Designing a minibinder for a PAS domain-containing protein

The target was a PAS domain-containing protein from Paenibacillaceae.

Target sequence, possibly a single domain: MSKETKVTYEYLKRMNVEQSDAVIKVDLNKIIRKMLTNYADLLMADRFYNKYVLLCCLDMNGEFIYLCPNHSKVIGFAAEELIGKKGYDMIHPDDVKRVNHFIVEVLSSKQPKEITYRIKHKQGGYVTVQSVCMPYLVEDRAAAIICFSNNL

Starting binder: EETELTEEELKEFEELFEKYLGGSGISFEEFLEEAQKRRKKSGKGKKLTKEWLILMFSFYFAQFLQQNYAQ

Structure prediction before any mutation:
């Protein structure tokens, strides 16, 4: 196991130990954002991965709590423009029902699942993405949805 | 449109895999075999593309995150 992988694993274990029911609900978005920022910094420094990958996270209200910097390159929106907004509002109208059904399946199965759909570009039109989405679980309950996406 | 990987890009991708998933319990060879099986089942042809491999990497990375943070 590489030094970087070991350091990341120990950090993730420490965050896991600090989670509890009531306090986690208050601070959970902050913990998730910090974790995802650290992972994004590691992965996006890699030239191969950085070109193509979007990483985002939505809370259980469907609002963005994290977006990696690549969103501005791929869909034209900076992360701060989208934080707190509904992920639902970014989806092509013809894809909305299918994506909602997919999210329910991800949450109920508690397993990562793949979908292809269209999201808005700031300059107009839509970008087709392939996404793998999974729940972020705290004590076997979904607390957020993490999505990795490629544009096609 | 999906793109084929060059030999240099495949080497870079293997380095990415080892860096982040090397401790996951699946070898890079096993990862490629599974990516190929899923590709065939999807009906998208035989060739592994950049886009497909990144999606498959993201799938295993999501599982790795879940195993280490799911409670």
């Amino acid at each position: 196991m590489s030094k970087e992988t070991k350091v990341t694993y120990e950090y993730l274990k420490r965050m896991n130990v600090e989670q509890s029911d009531a306090v986690i609900k208050v601070d959970l978005n902050k913990i998730i954002r910090k974790m995802l920022t650290n992972y994004a910094d590691l992965l996006m420094a890699d030239r191969f991965y950085n070109k193509y990958v979007l990483l985002c996270c939505l809370d259980m209200n469907g609002e963005f709590i994290y977006l990696c910097p690549n969103h501005s390159k791929v869909i034209g929106f900076a992360a701060e423009e989208l934080i707190g907004k509904k992920g639902y509002d970014m989806i092509h109208p013809d894809d909305v029902k299918r994506v909602n059904h997919f999210i329910v399946e991800v949450l109920s199965s508690k397993q990562p699942k793949e979908i292809t759909y269209r999201i808005k570009h700031k300059q107009g039109g839509y970008v087709t993405v392939q996404s793998v989405c999974m729940p972020y679980l705290v004590e076997d309950r979904a607390a957020a949805i993490i999505c990795f996406s490629n544009n096609l | 449109e999906e793109t084929e990987l060059t030999e240099e890009e495949l080497k870079e991708f293997e380095e990415l895999f080892e860096k982040y998933l090397g401790g996951s319990g699946i070898s890079f060879e096993e990862f490629l075999e599974e990516a190929q099986k899923r590709r065939k089942k999807s009906g998208k042809g035989k060739k592994l593309t950049k886009e497909w491999l990144i999606l498959m990497f993201s799938f295993y990375f999501a599982q790795f995150l879940q195993q280490n943070y799911a409670q």

Nothing was tested at the bench, so all structures and effects on binding are model predictions.

The first design made the binder substitutions E18D in helix 1 and F57S in helix 3. E18 had no stable target contact, while F57 lay against target Y49. Predicted binding was reduced, and the model could not place the binder reliably. Losing the aromatic contact is a plausible cause, although E18D may have contributed. The starting binder remained the template, the best design so far.

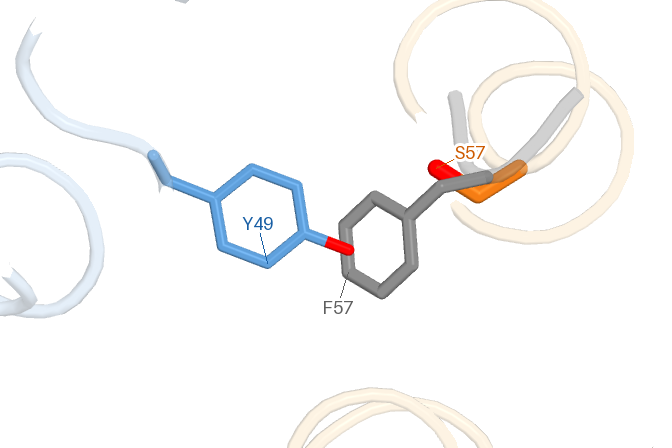
F57S beside target Y49, with the old side chain in gray, the new one in orange and the target in blue. In every panel, a dashed line is a polar contact in that particular model; the text goes by what most predictions agree on, which may be fewer bonds.

E51Q and L55T both changed helix 3. The E51 backbone had hydrogen-bonded to target N150, and L55 had rested on target Q130 and V132. This design came out ahead in the prediction and became the template. The binder shifted, bringing Q51 against target L152 and letting T55 hydrogen-bond to Q130 and N150, while binder K44 gained a salt bridge to target E114. A small hydroxyl-bearing residue probably suits these strand amides, though neither substitution was tried alone.

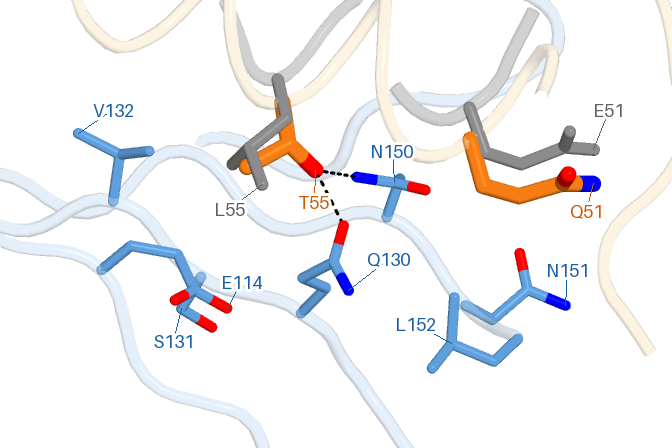
L55T and E51Q near target Q130, N150 and L152.

Next came L16K in helix 1, where leucine had packed against target D46 and Y49, and Y69L in helix 3, where tyrosine had grazed target Y136. Predicted binding was sharply reduced. K16 formed a salt bridge with D46 and L69 reached target M35 and Y136, but the bridge from binder K44 to target E114 disappeared. The new ion pair may not have repaid the cost of putting a charge against an aromatic surface.

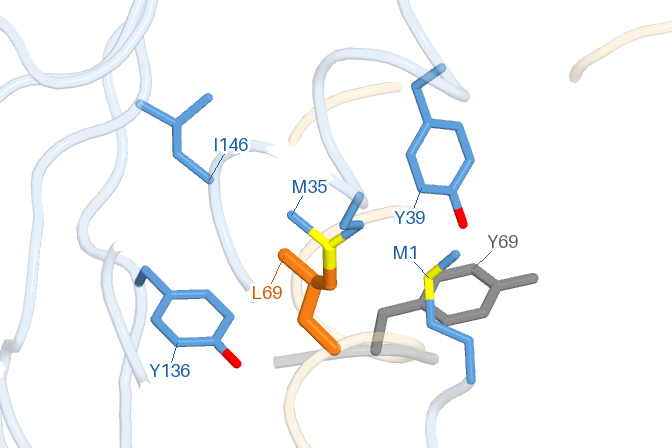
Y69L near target M35 and Y136.

L16Q replaced the same leucine and was paired with K44H, at a loop lysine that had bonded to target E114 and T116. The pair was expected to reduce affinity greatly. Q16 hydrogen-bonded to target D46, but H44 made no lasting contact, and binder L5 and E9 left target F48. Histidine, shorter and mostly uncharged, probably could not stand in for lysine.

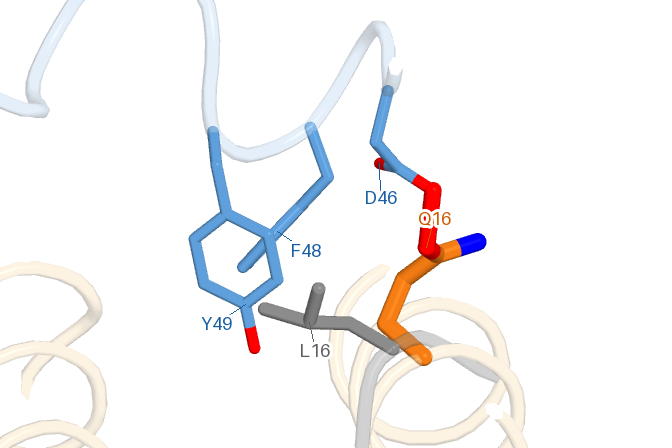
L16Q beside target D46, F48 and Y49.

L16E again altered the leucine next to target D46 and Y49, while I54Y replaced a helix 3 residue touching target F48, Y52 and N150. The design fell far behind in the prediction. E16 set its negative charge close to D46, and Y54 kept the aromatic contacts but lost N150. Repulsion and the bulkier ring could both have contributed.

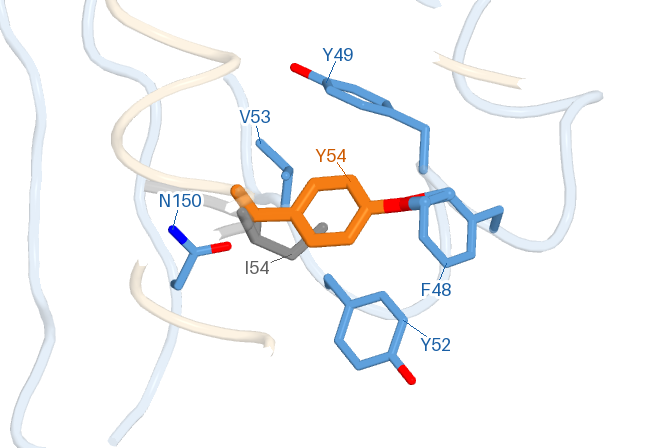
I54Y among target F48, Y52 and N150.

E1F and A70F changed the binder's ends, where E1 had brushed target L152 and A70 had brushed target L137. Predicted binding was reduced. F1 found no stable partner, whereas F70 spread over target M35, M134, Y136, L137 and I146. Binder K44 lost its bonds to target E114 and T116, so the added packing may have come at the expense of polar contacts elsewhere.

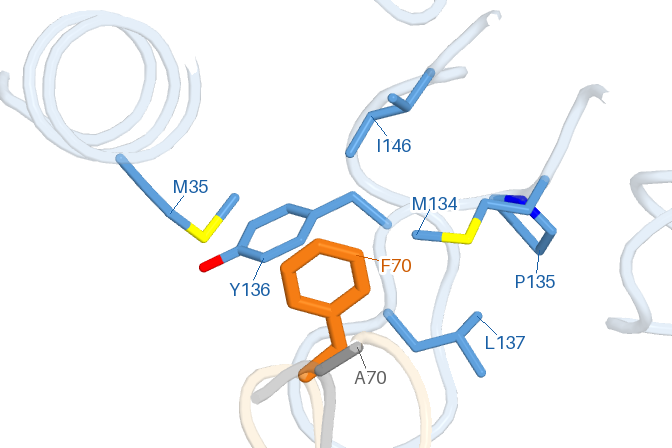
A70F among target M35, M134, Y136, L137 and I146.

E9D and L16I were conservative substitutions in helix 1, where E9 had touched target F48 and L16 had touched target D46 and Y49. Together they were expected to reduce affinity. D9 still met F48, but I16 traded Y49 for F48, and binder F61 lost target L43. Isoleucine branches close to the backbone, which may have disturbed the fit.

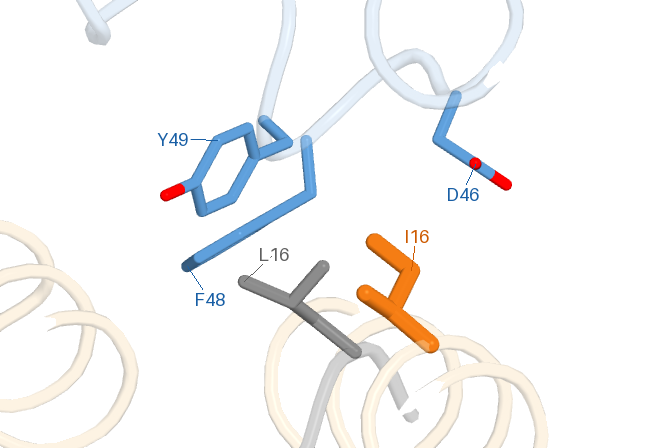
L16I beside target D46, F48 and Y49.

Y20F in helix 1 and T55F in helix 3 each removed a hydroxyl. Y20 had packed on target L42 and L43 and hydrogen-bonded to the L42 backbone, while T55 had bonded to target Q130 and N150. This design came out behind in the prediction. F20 kept its packing and F55 lay on target E114, Q130 and V132, but the hydrogen bonds were gone, as were binder K44's bonds. Nonpolar bulk was apparently a poor exchange for these polar interactions.

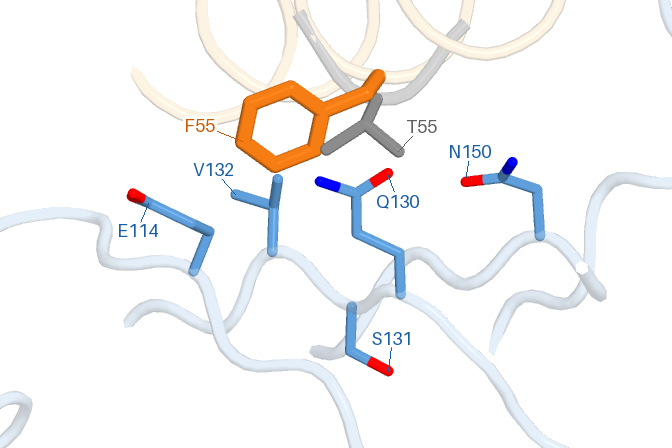
T55F near target E114, Q130, V132 and N150.

E12R reversed a helix 1 charge lying against target F48, and N68G removed a helix 3 side chain that had skimmed target M1. Predicted binding was reduced. R12 kept F48 and gained a salt bridge to target D46, while G68 had no stable contact. The new contacts do not explain the decline, although glycine may have loosened the helix.

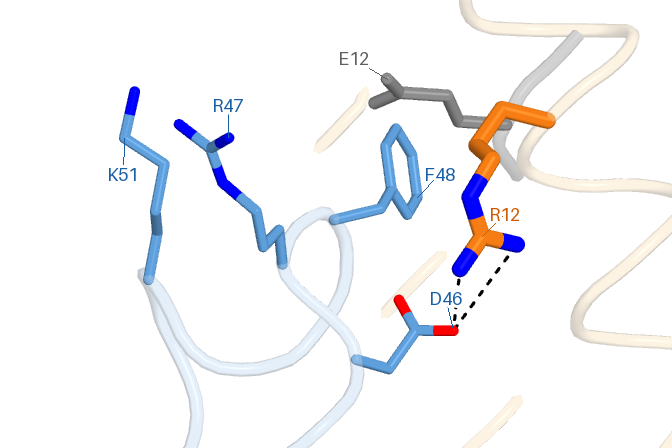
E12R near target D46, R47 and F48.

L16Y and A62Y introduced tyrosines in place of the leucine on target D46 and Y49 and a helix 3 alanine on target P112, M134 and F148. Predicted binding was essentially unchanged, and the template was kept. The binder moved, with Y16 on target D46 and F48, and Y62 reaching a hydrophobic patch that included target M35, L36, Y39 and I146. Binder L5 and E9 lost F48, so gains and losses may have cancelled.

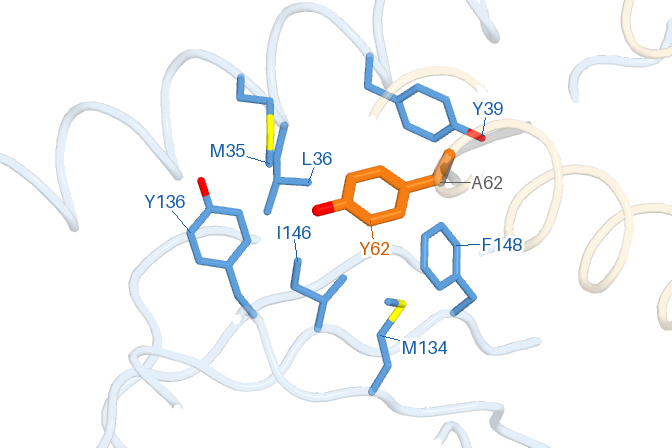
A62Y near target M35, Y39, M134 and F148, with the old binder laid onto the new pose.

E9F replaced the glutamate touching target F48, and S58E replaced a helix 3 serine that had hydrogen-bonded to target Y49 and packed on target V132 and F148. A large reduction in affinity was expected, and no dependable binding pose emerged. Burying a carboxylate among these largely nonpolar residues is a likely cause, though the effect of E9F cannot be separated.

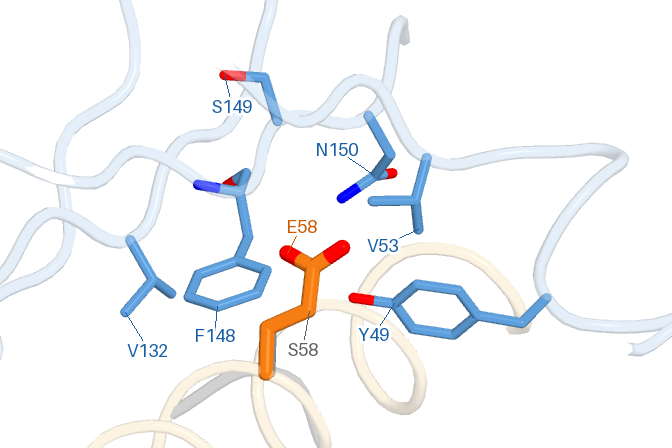
S58E near target Y49, V132 and F148, with the variant laid onto the earlier design's pose.

Q51N shortened the residue on target L152, and A62S added a hydroxyl to the alanine on target P112, M134 and F148. The pair came out far behind in the prediction. N51 retained L152, but S62 held only M134. Since the design with tyrosine here had held level, the trouble may have been a small polar group that offered this hydrophobic surface little packing.

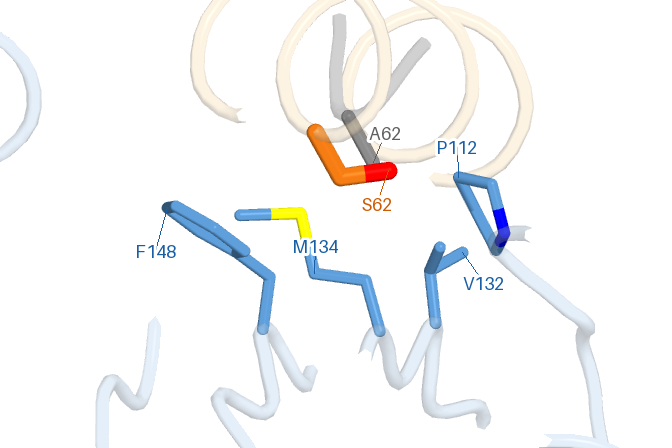
A62S beside target P112, V132, M134 and F148.

E1D and A70D placed aspartates at the terminal positions that had lightly touched target L152 and L137, respectively. Predicted binding was reduced. Both new residues made only glancing contacts, and binder K44 lost its hydrogen bond to target T116. These small differences offer no clear explanation.

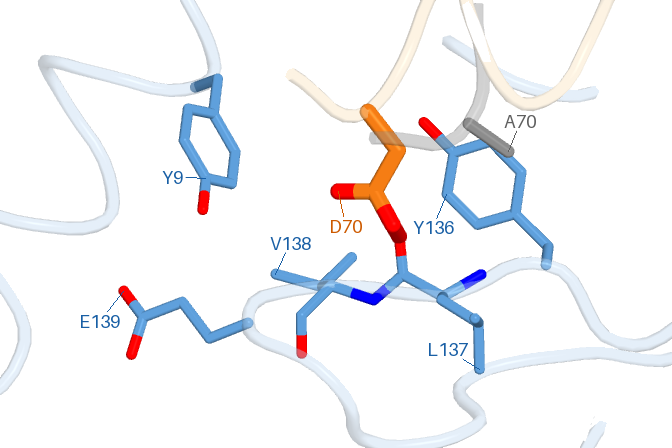
A70D near target Y9, L137 and V138.

S58W and A70L enlarged the serine among target Y49, V132 and F148 and the alanine at the edge of target L137. They were expected to reduce affinity substantially. W58 packed on target L43, Y49 and F148 without the hydrogen bond, and L70 met target Y136. The binder shifted and its K44 lost both bonds, suggesting that tryptophan was too large for this site.

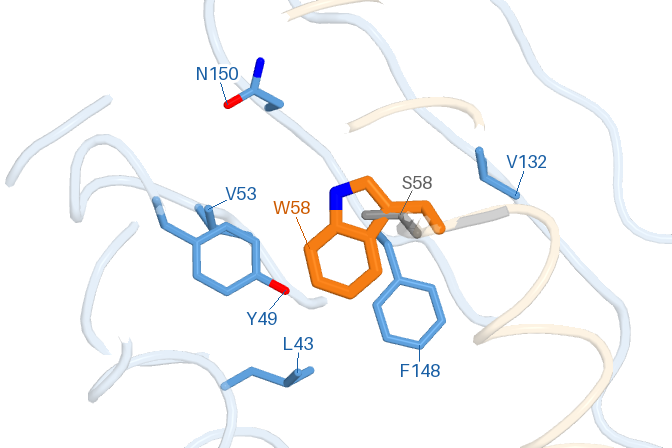
S58W among target L43, Y49, V132 and F148.

L16Q, at the leucine on target D46 and Y49, was now combined with K50R, at a helix 3 lysine that had packed against and hydrogen-bonded to target Y52. Predicted binding was greatly reduced. Q16 again bonded to D46 and R50 to the backbone of target F48, but binder S58 lost its bond to Y49. Both designs containing Q16 fared badly, which casts suspicion on glutamine here without isolating it.

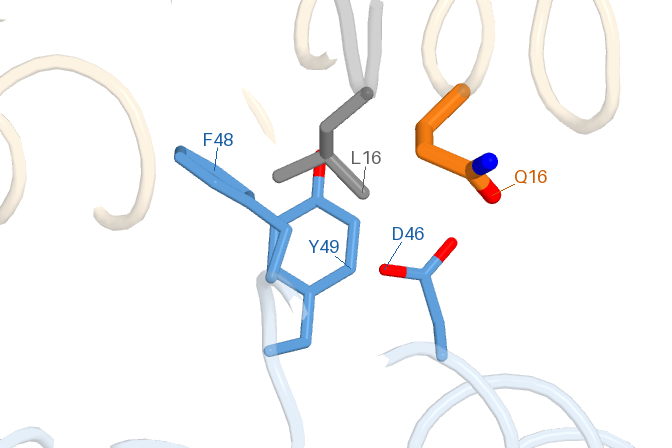
L16Q near target D46, F48 and Y49.

S58N and F59M changed neighbours in helix 3. S58 had bonded to target Y49 beside V132 and F148, and F59 had rested on target P112 and V132. Predicted binding was improved, and this design became the template. N58 preserved the serine's contacts, while M59 extended its packing to target K113 and E114. Asparagine presumably fitted by being compact and neutral, and flexible methionine may have followed the strand better than a ring. Binder L16 also moved off target D46 and onto F48.

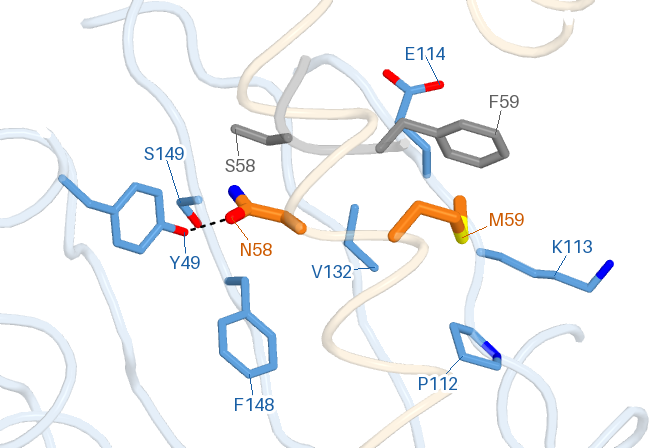
S58N and F59M near target Y49, P112, K113, E114 and V132.

E1S replaced the glutamate grazing target L152, and L16A trimmed the leucine now lying on target F48 and Y49. The pair was expected to enhance affinity and was carried forward. S1 remained peripheral and A16 touched only F48. Binder E12 gained a salt bridge to target K51 and a hydrogen bond to target Y52, while binder Y20 left target L42. A small nonpolar residue may have let helix 1 settle differently, although E1S could share the credit.

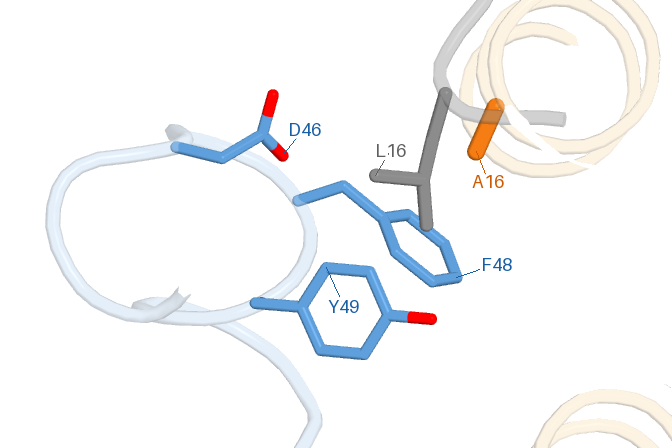
L16A beside target D46, F48 and Y49.

That design was the best overall. It carried E1S, L16A, E51Q, L55T, S58N and F59M, and came out far ahead of the starting binder in the prediction, with a confidently modelled interface.

Final binder: SETELTEEELKEFEEAFEKYLGGSGISFEEFLEEAQKRRKKSGKGKKLTKQWLITMFNMYFAQFLQQNYAQ

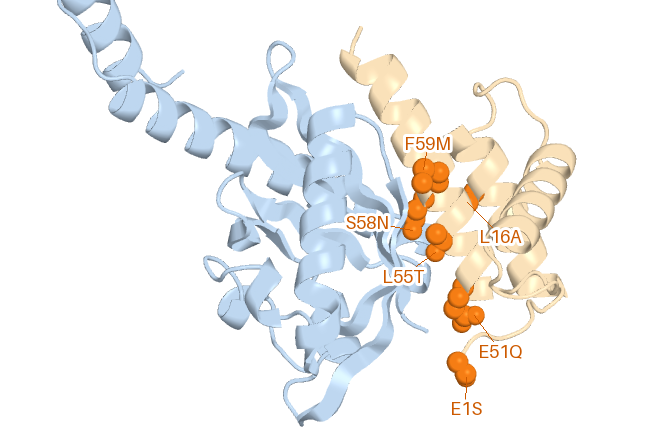
The final complex, with the target in pale blue, the binder in pale orange and side chains that differ from the start as orange spheres.

The predictions favor a binder that covers the target's aromatic F48, Y49 and Y52 with nonpolar side chains, here F13, A16, I54, F57 and F61. Helix 3 also lies across the target's strands, where flexible M59, small A62 and nonpolar L65 together cover P112, V132 and M134. Binder position 58, against target V132 and F148, appears to need a compact, neutral residue such as asparagine, whose bond to target Y49 did not persist in the final model.

Around this core, the predictions favor well-placed polar groups: binder T55 bonding to target Q130 and N150, K44 to target T116, E12 to target K51 and Y52, and K19 and Y20 to target D46. They argue against long polar or charged residues at binder position 16, charge or great bulk at 58, serine at 57 or 62, phenylalanine at 55, and larger residues at 70. Because every design changed two positions together, these preferences remain inferences.